# An antibody Fv against a LytTR family domain

A tryptophan, with the largest ring system of any amino acid, sits on a strand of the target, just ahead of a turn bearing two asparagines. The target is a LytTR family DNA-binding domain-containing protein from Eubacteriales, possibly just one domain of it, and the binder is an antibody Fv.

Target sequence: MQTGFGSFFENDLCLPAHKFPINVNRTIILLDIRQIVYIETCCRSCIIHTVSRDYTENQLLGEYEKRLSSCGFYRIHKSYLINLNYISEMFPWANNSMAVKMQGFEKEILPVGREKIKQFKQIIGV

Starting design: VH: EVQLQQSGAELVKPGASVKLSCTSSGFTSTKALIQWVKQRPEEGLEWIGRIDRVLDDIKYDPKFQGKATITVDTSSNTAYLQLNSLTSEDTALYYCTRMEYENGQQYEYWGQGTLVTVSA VL: DIQMTQSPASLSASVGETVTITCRASGNIEGWLSWFQQKQGKSPQLLVYSASNLADGVPSRFSGSGSGTQYSLKINSLQPEDFGTYYCQHNYDDPWTFGGGTKLEIK

A model of the two together, with the target as the first chain:
Amino acid sequence: MQTGFGSFFENDLCLPAHKFPINVNRTIILLDIRQIVYIETCCRSCIIHTVSRDYTENQLLGEYEKRLSSCGFYRIHKSYLINLNYISEMFPWANNSMAVKMQGFEKEILPVGREKIKQFKQIIGV
Amino acid sequence: EVQLQQSGAELVKPGASVKLSCTSSGFTSTKALIQWVKQRPEEGLEWIGRIDRVLDDIKYDPKFQGKATITVDTSSNTAYLQLNSLTSEDTALYYCTRMEYENGQQYEYWGQGTLVTVSA
Amino acid sequence: DIQMTQSPASLSASVGETVTITCRASGNIEGWLSWFQQKQGKSPQLLVYSASNLADGVPSRFSGSGSGTQYSLKINSLQPEDFGTYYCQHNYDDPWTFGGGTKLEIK
């Protein structure tokens, strides 16, 4: 899916009521997928970064990728799954690599895996 | 404003080890790309290695493998360069650098350098 | 490993002249090239990154160009403060390497 227009990616069309259940300490939390900015691995867990707060779930990043890839999310790196609607910058990094910054998380530089760069550029339209 | 403050000059004997520090302040990114650079008197710049917290790896020029060890203490925002088995060839000025990206612009900051003198 | 051959090793020029310094890479570095200026007794300073992007605060008389294996730094209308030593560096692949430097002296 590739556009050059304002709403690039349809977060809200792929799940009922835009809800994405996660399990945090035996509590089911229903996240609004439009509020999820990116997800990263941390040890044996994933940290889900949203516009308001972080959540930690004992889950593999690949499972989020399966559930969210049709919802405007893309796996840019073995450790990062991003919501394409929240990319604020994409720029060259060292060692023939690329990086992105996500809206609201401008202190974090997220790498794009070398094998992902070509496809990622096509998706973004660059 | 980003600043890199390096540790003071070292006068050491052959065979010893030394650990140099490079403390960052005022930075905008939580993860750093830091390189260490050697410059012997009246000579050019020589790359020692880098630690990349974005790509999560450490690399050295083969000439420094076993000679140099780069580490980072994130709680103090300090990078270290340890040099082992010092010889007169290690007498040089040692720089650290930090790469930053902000508002569409790349920055590269250099510390003031630490002089290491190896004398018998 | 990619080696950088920088030329000339030294260069004499007068204030007001235009000079060009070149770096040749032994393999394609796809624009992952920076230029640095080092004045006597000082730390190097970034002039150009990504082959052609001028670093913040650098005068517009400096410009970088090139692609593939051939890169140049051009200094238009030399000023007294431009004399010093210039280095290129690639960061395309490990190990990163510097060019041998170009000492720019007043004629």

All structures here are computed, and each effect reflects how a model rates the interface, with nothing measured. Binder residues are labelled VH or VL and numbered sequentially along each chain. Each variant is built on and compared with the incumbent, the best design so far.

## 1. VH 99 and 106, VL 92

What do VH M99Y/Q106N and VL Y92G do to the starting design?

Prediction: The variant is a poorer predicted binder, and the starting design stays. In CDR-H3, VH Y99 keeps methionine's contact with target W93 and adds A94, while VH N106 remains peripheral. In CDR-L3, VL G92 gives up tyrosine's packing and backbone hydrogen bond with target N96. That loss may outweigh the added contact, but no replacement is isolated.

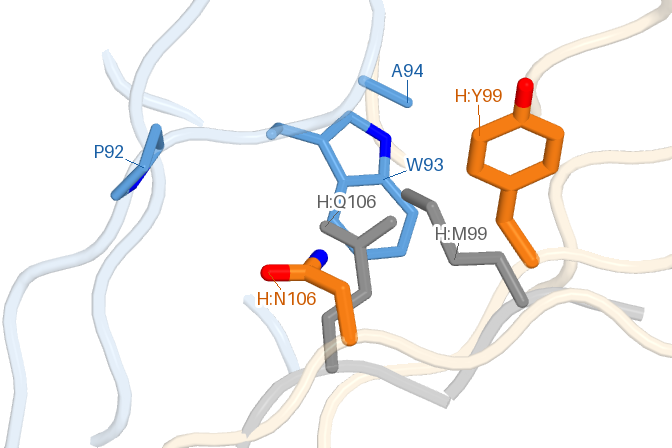
VH M99Y/Q106N near target P92, W93 and A94, with old side chains gray, new ones orange and target residues blue. Only one of the repeated predictions is pictured each time, with dashes for its possible hydrogen bonds; some don't hold up in repeat predictions, and the text doesn't count them.

## 2. VH 30, VL 92

How does VH T30G with VL Y92D fare?

Prediction: It is expected to be a much weaker binder and is dropped. VH T30, in CDR-H1, hydrogen-bonds to the backbone of target K107 and to E108, whereas glycine only grazes E108. VL D92 hydrogen-bonds to target N96 but lacks tyrosine's packing and backbone pairing. Loosening both ends of the interface plausibly explains the drop.

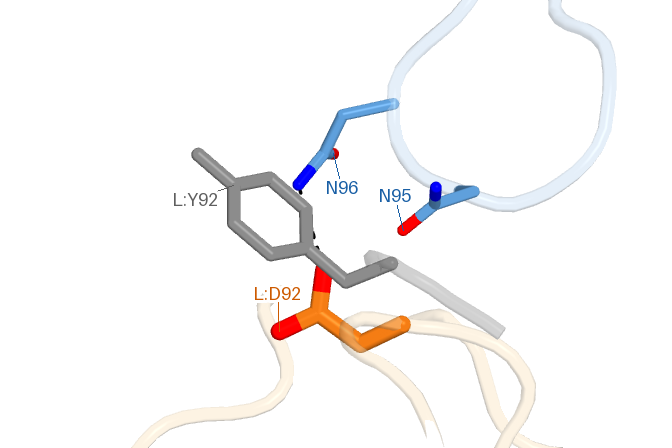
VL Y92D beside target N95 and N96.

## 3. VH 30 and 52, VL 92

What follows from VH T30P/D52T and VL Y92H?

Prediction: The predicted effect is strongly negative, so the incumbent stands. No reliable pose emerges, leaving the new contacts unknown. The original residues all make hydrogen bonds: VH T30 to target K107 and E108, VH D52 (CDR-H2) to target W93, and VL Y92 to target N96. Proline also restricts the backbone and lacks an amide hydrogen, but blame cannot be assigned.

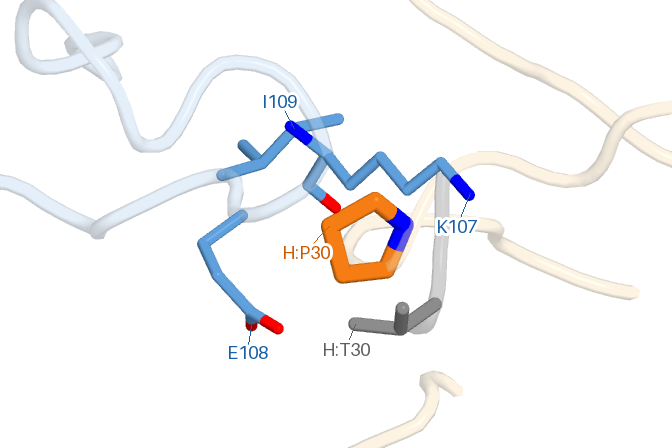
VH T30P, laid onto the incumbent's pose, near target K107, E108 and I109.

## 4. VH 101

What happens with VH Y101H alone?

Prediction: Predicted binding is improved, and this variant becomes the incumbent. Like tyrosine, the CDR-H3 histidine lies against target F91 and hydrogen-bonds through the backbone to target K101. It adds a hydrogen bond to target E89, as does the backbone of VH N103. A compact ring able to donate a hydrogen bond seems to suit this spot between an aromatic and an acid.

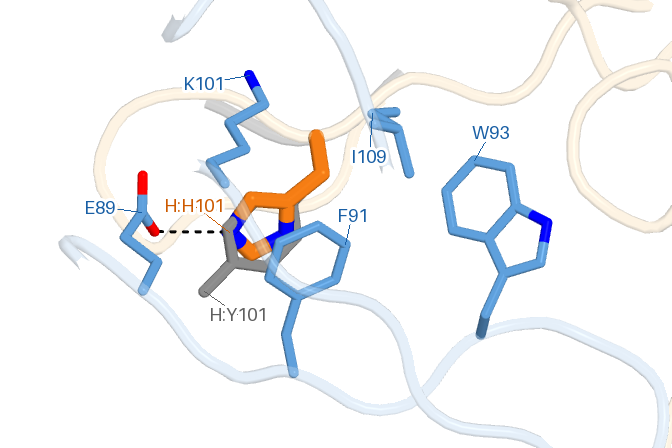
VH Y101H among target E89, F91, W93, K101 and I109.

## 5. VH 50, VL 92 and 94

How does VH R50V with VL Y92R/D94T compare?

Prediction: This is a far poorer predicted binder and is set aside. VH V50, in CDR-H2, loses arginine's hydrogen bond to target N95. VL T94 bonds to N95 through the backbone, where aspartate used its side chain, while VL R92 preserves tyrosine's contacts with target N96. Thinner polar support around N95 may contribute, though the replacements cannot be separated.

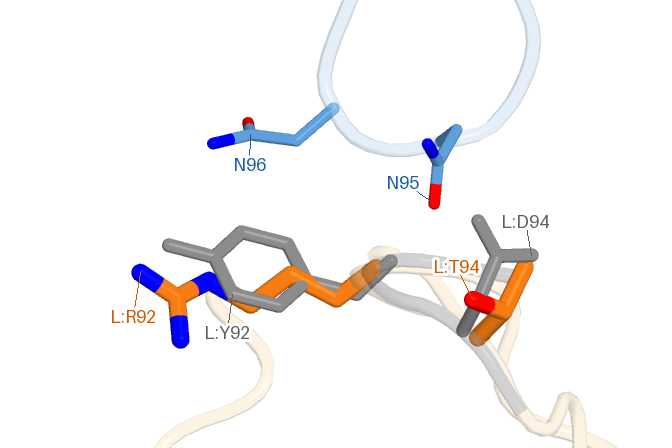
VL Y92R/D94T next to target N95 and N96.

## 6. VL 91 and 96

What is the effect of VL N91I/W96F?

Prediction: The variant is expected to be a stronger binder, and both replacements are carried forward. VL I91 retains asparagine's contact with target A94 and its backbone bond with N95. VL F96 still covers both residues, though without tryptophan's hydrogen bond to N95. Nonpolar side chains probably suit the methyl group of A94, but the credit belongs to the pair.

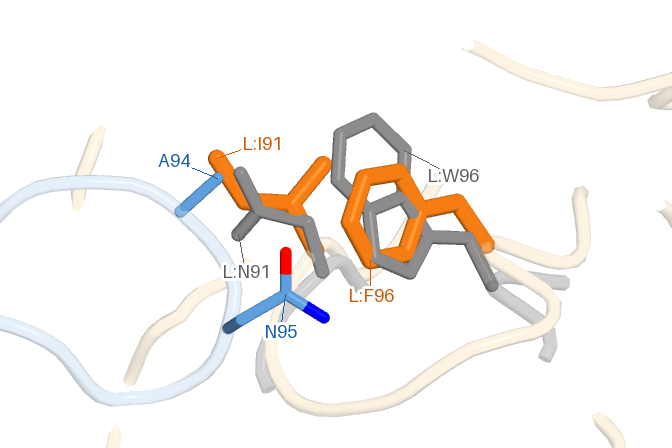
VL N91I/W96F around target A94 and N95.

## 7. VL 93

What does VL D93S do?

Prediction: Predicted binding is essentially unchanged, so aspartate stays. Either residue only brushes target N95, suggesting that this CDR-L3 charge contributes little.

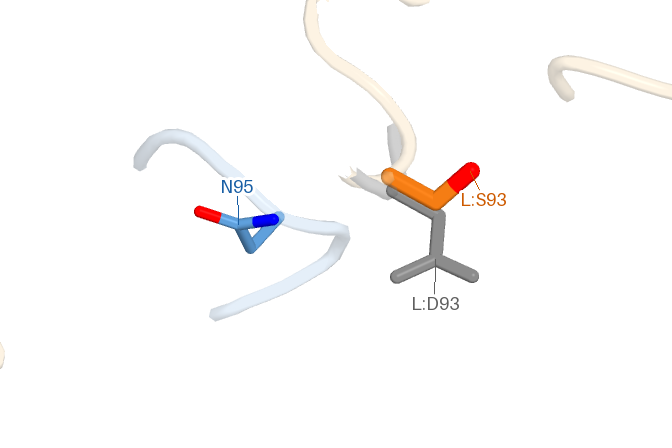
VL D93S near target N95.

## 8. VH 55 and 101, VL 96

How does VH L55F/H101Y with VL F96W perform?

Prediction: The predicted effect is about neutral, and the incumbent holds. In CDR-H2, VH F55 keeps leucine's contacts with target W93 and S97 and trades N95 for P111. VH Y101 loses histidine's hydrogen bond to target E89, while VL W96 regains one to target N95. Elsewhere, VH R50, VH N103 and VL Y92 lose hydrogen bonds. Gains and losses may cancel.

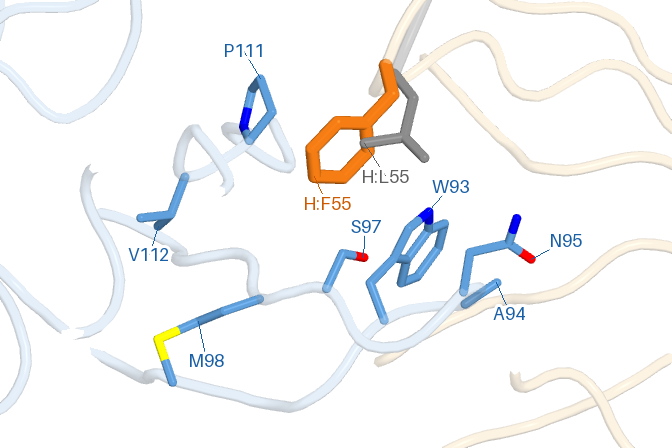
VH L55F with target W93, A94, N95, S97, M98, P111 and V112.

## 9. VH 58

Where does VH I58T leave the design?

Prediction: It is an equivalent predicted binder and is not adopted. Neither side chain at this CDR-H2 position makes lasting contact with the target, which probably explains the indifference.

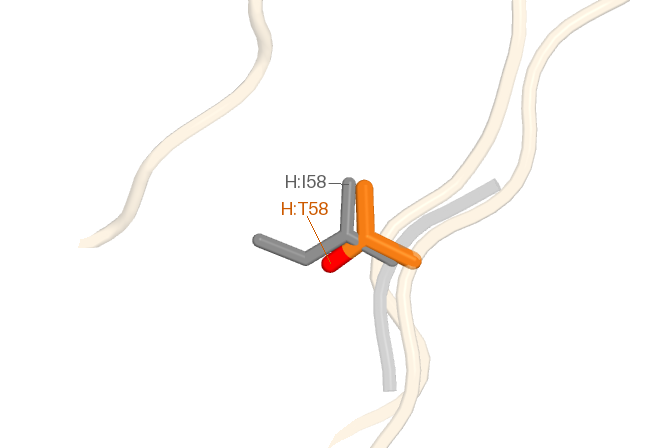
VH I58T, with no target residue near enough to draw.

## 10. VH 55, 100 and 103

What comes of VH L55F/E100T/N103D?

Prediction: The variant is a better predicted binder and takes over as incumbent. VH F55 again exchanges target N95 for P111 and now also reaches V112, alongside W93 and S97. VH T100, like the glutamate before it, hardly meets the target. VH D103 keeps the backbone bond to target E89 despite bringing two negative charges together. CDR-H1 also shifts, with VH S29 taking over from T30 in bonding to target K107. Wider hydrophobic coverage by phenylalanine is a plausible cause, though it is not isolated.

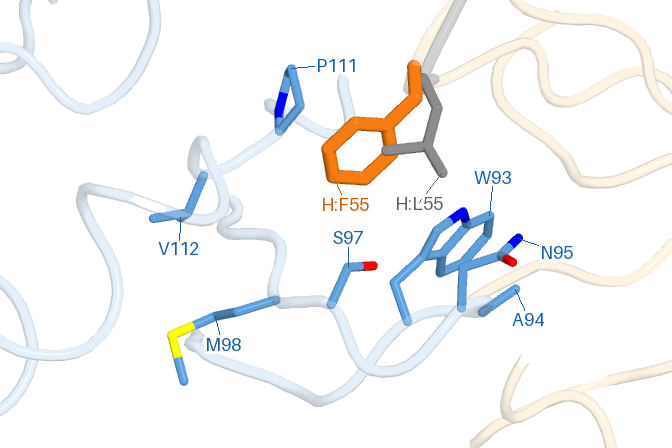
VH L55F amid target W93, A94, N95, S97, M98, P111 and V112.

## 11. VH 55

What happens with VH F55G alone?

Prediction: Predicted binding is sharply reduced, so phenylalanine remains. Glycine abandons the contacts with target W93, S97, P111 and V112. This single replacement suggests that the largely hydrophobic patch needs a bulky partner, although glycine's flexibility may also play a part.

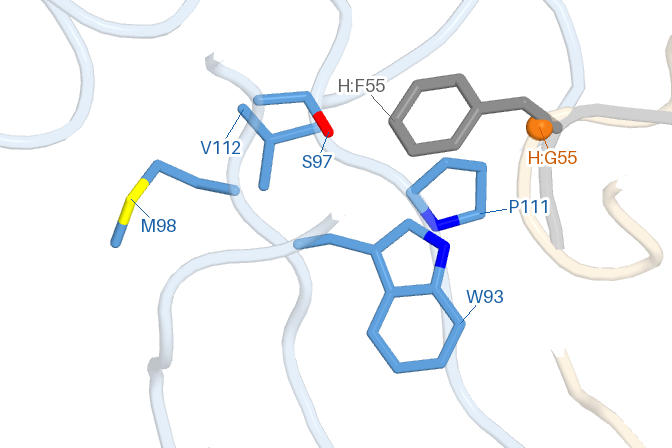
VH F55G facing target W93, S97, M98, P111 and V112.

## 12. VH 101 and 102, VL 92

How does VH H101Y/E102Q with VL Y92G turn out?

Prediction: It is expected to be a weaker binder and is not kept. VH Y101 forfeits the hydrogen bond to target E89, and VH Q102 loses glutamate's salt bridge with target K101. VL G92 keeps backbone bonding to target N96 but loses the ring's packing. The result agrees with variant 4's preference for histidine, without showing which loss matters most.

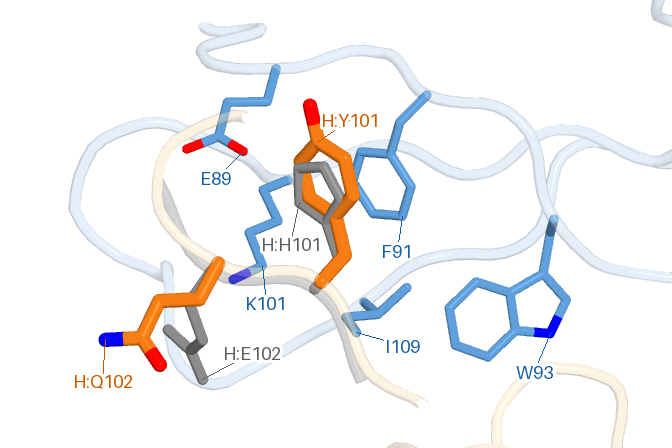
VH H101Y/E102Q near target E89, F91, W93, K101 and I109.

## 13. VH 29 and 32

What do VH S29G/A32S do in CDR-H1?

Prediction: Predicted binding stays about level, and the incumbent continues. VH G29 gives up serine's hydrogen bond and packing with target K107, while VH 32 only skims target W93 as either alanine or serine. The K107 contact, on a target loop, appears dispensable here.

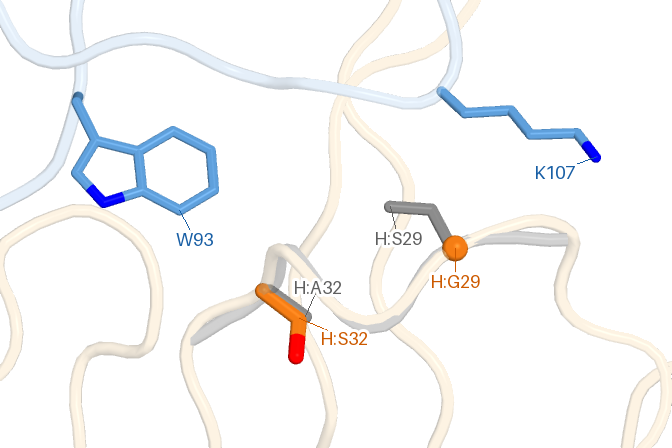
VH S29G/A32S with target W93 and K107.

## 14. VH 33, VL 91 and 96

What results from VH L33E with VL I91N/F96S?

Prediction: The predicted effect is negative and large, and the variant is discarded. VL S96 loses phenylalanine's cover over target A94 and N95. VH E33, in CDR-H1, presses a charged side chain against A94, which leucine only grazed. VL N91 adds hydrogen bonds to target N95 and N96, evidently without compensating. As in variant 6, the inference is that A94 favors nonpolar neighbors.

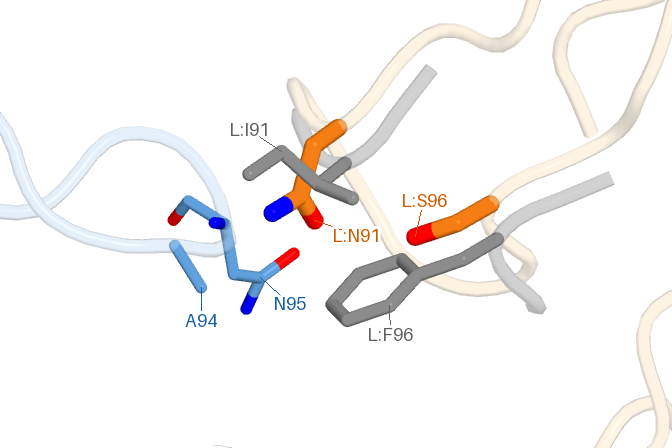
VL I91N/F96S around target A94 and N95.

## 15. VL 32 and 92

How does VL W32L/Y92N compare?

Prediction: The variant is expected to bind about as well, and the incumbent is retained. In CDR-L1, VL L32 still meets target N96 but loses tryptophan's contact with P92 and its bond to the W93 backbone. VL N92 loses tyrosine's hold on N96. New contacts from VL E30 to target N96 and VH R50 to target N95 may compensate. Tyrosine at VL 92 is therefore not indispensable, despite the earlier setbacks involving it.

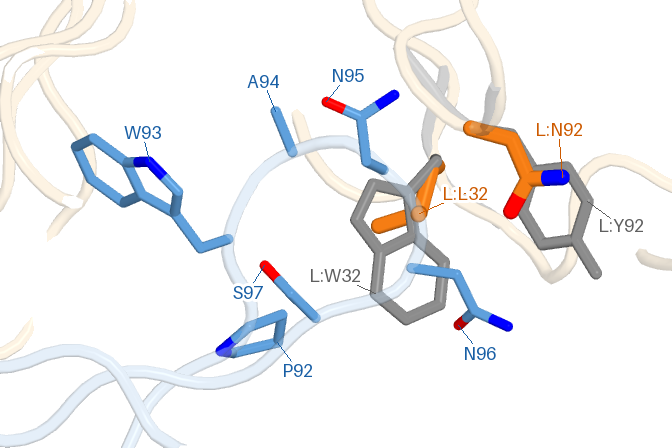
VL W32L/Y92N along target P92, W93, A94, N95, N96 and S97.

## 16. VH 102

What is the effect of VH E102R?

Prediction: Predicted binding is much the same, so glutamate stays. Arginine breaks the salt bridge and only skirts target K101. That charge pair apparently adds little, perhaps because water competes for it, making its loss an unlikely main cause in variant 12.

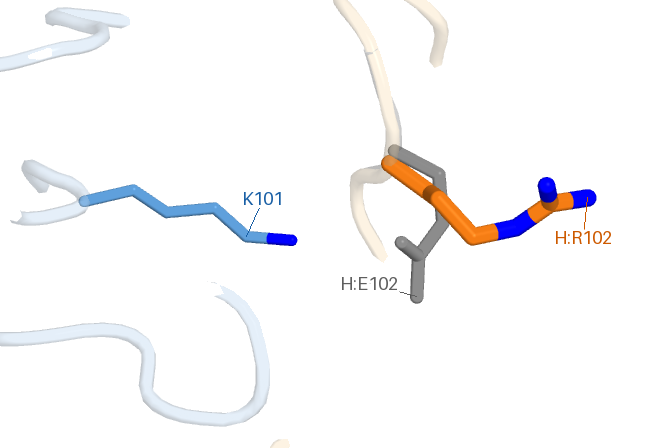
VH E102R beside target K101.

## The resulting design

Variant 10 is the overall best, carrying VH L55F/E100T/Y101H/N103D and VL N91I/W96F. It is a far better predicted binder than the starting design, and its interface is modelled with confidence.

Final design: VH: EVQLQQSGAELVKPGASVKLSCTSSGFTSTKALIQWVKQRPEEGLEWIGRIDRVFDDIKYDPKFQGKATITVDTSSNTAYLQLNSLTSEDTALYYCTRMTHEDGQQYEYWGQGTLVTVSA VL: DIQMTQSPASLSASVGETVTITCRASGNIEGWLSWFQQKQGKSPQLLVYSASNLADGVPSRFSGSGSGTQYSLKINSLQPEDFGTYYCQHIYDDPFTFGGGTKLEIK

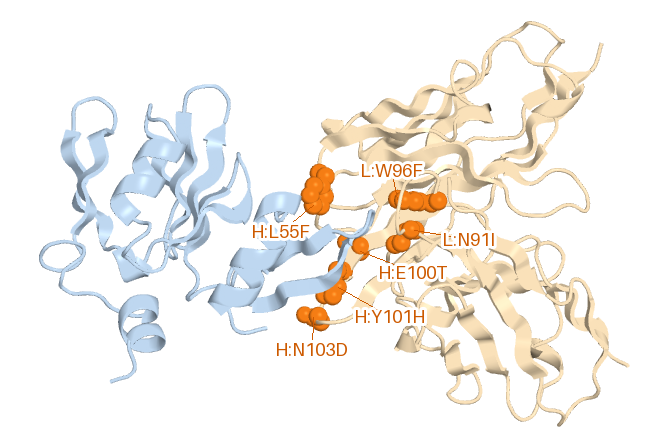
The whole final complex, with the target pale blue, the binder pale orange and side chains that differ from the start as orange spheres.

## What this target wants

The predictions favor a hydrophobic surround for target W93, supplied by VH V54, F55 and M99, with a hydrogen bond from VH D52. The clearest need is bulk at VH 55, where phenylalanine extends to target P111 and V112. At VH 101 they favor histidine, which lies against target F91 while bonding to E89.

At the target's A94–N96 turn, they favor nonpolar VL I91 and F96 over A94, with backbone hydrogen bonds from CDR-L3 and a side-chain bond from VL D94 to N95. The replacements tried at VH 29, 32, 58 and 102 and VL 93 make little predicted difference, as does VL W32L/Y92N.

The predictions argue against glycine at VH 55 and against surrounding target A94 with charged or small polar side chains. Replacing VH T30, R50 or D52 also deserves caution, although those large predicted losses all come from combined replacements that include VL 92.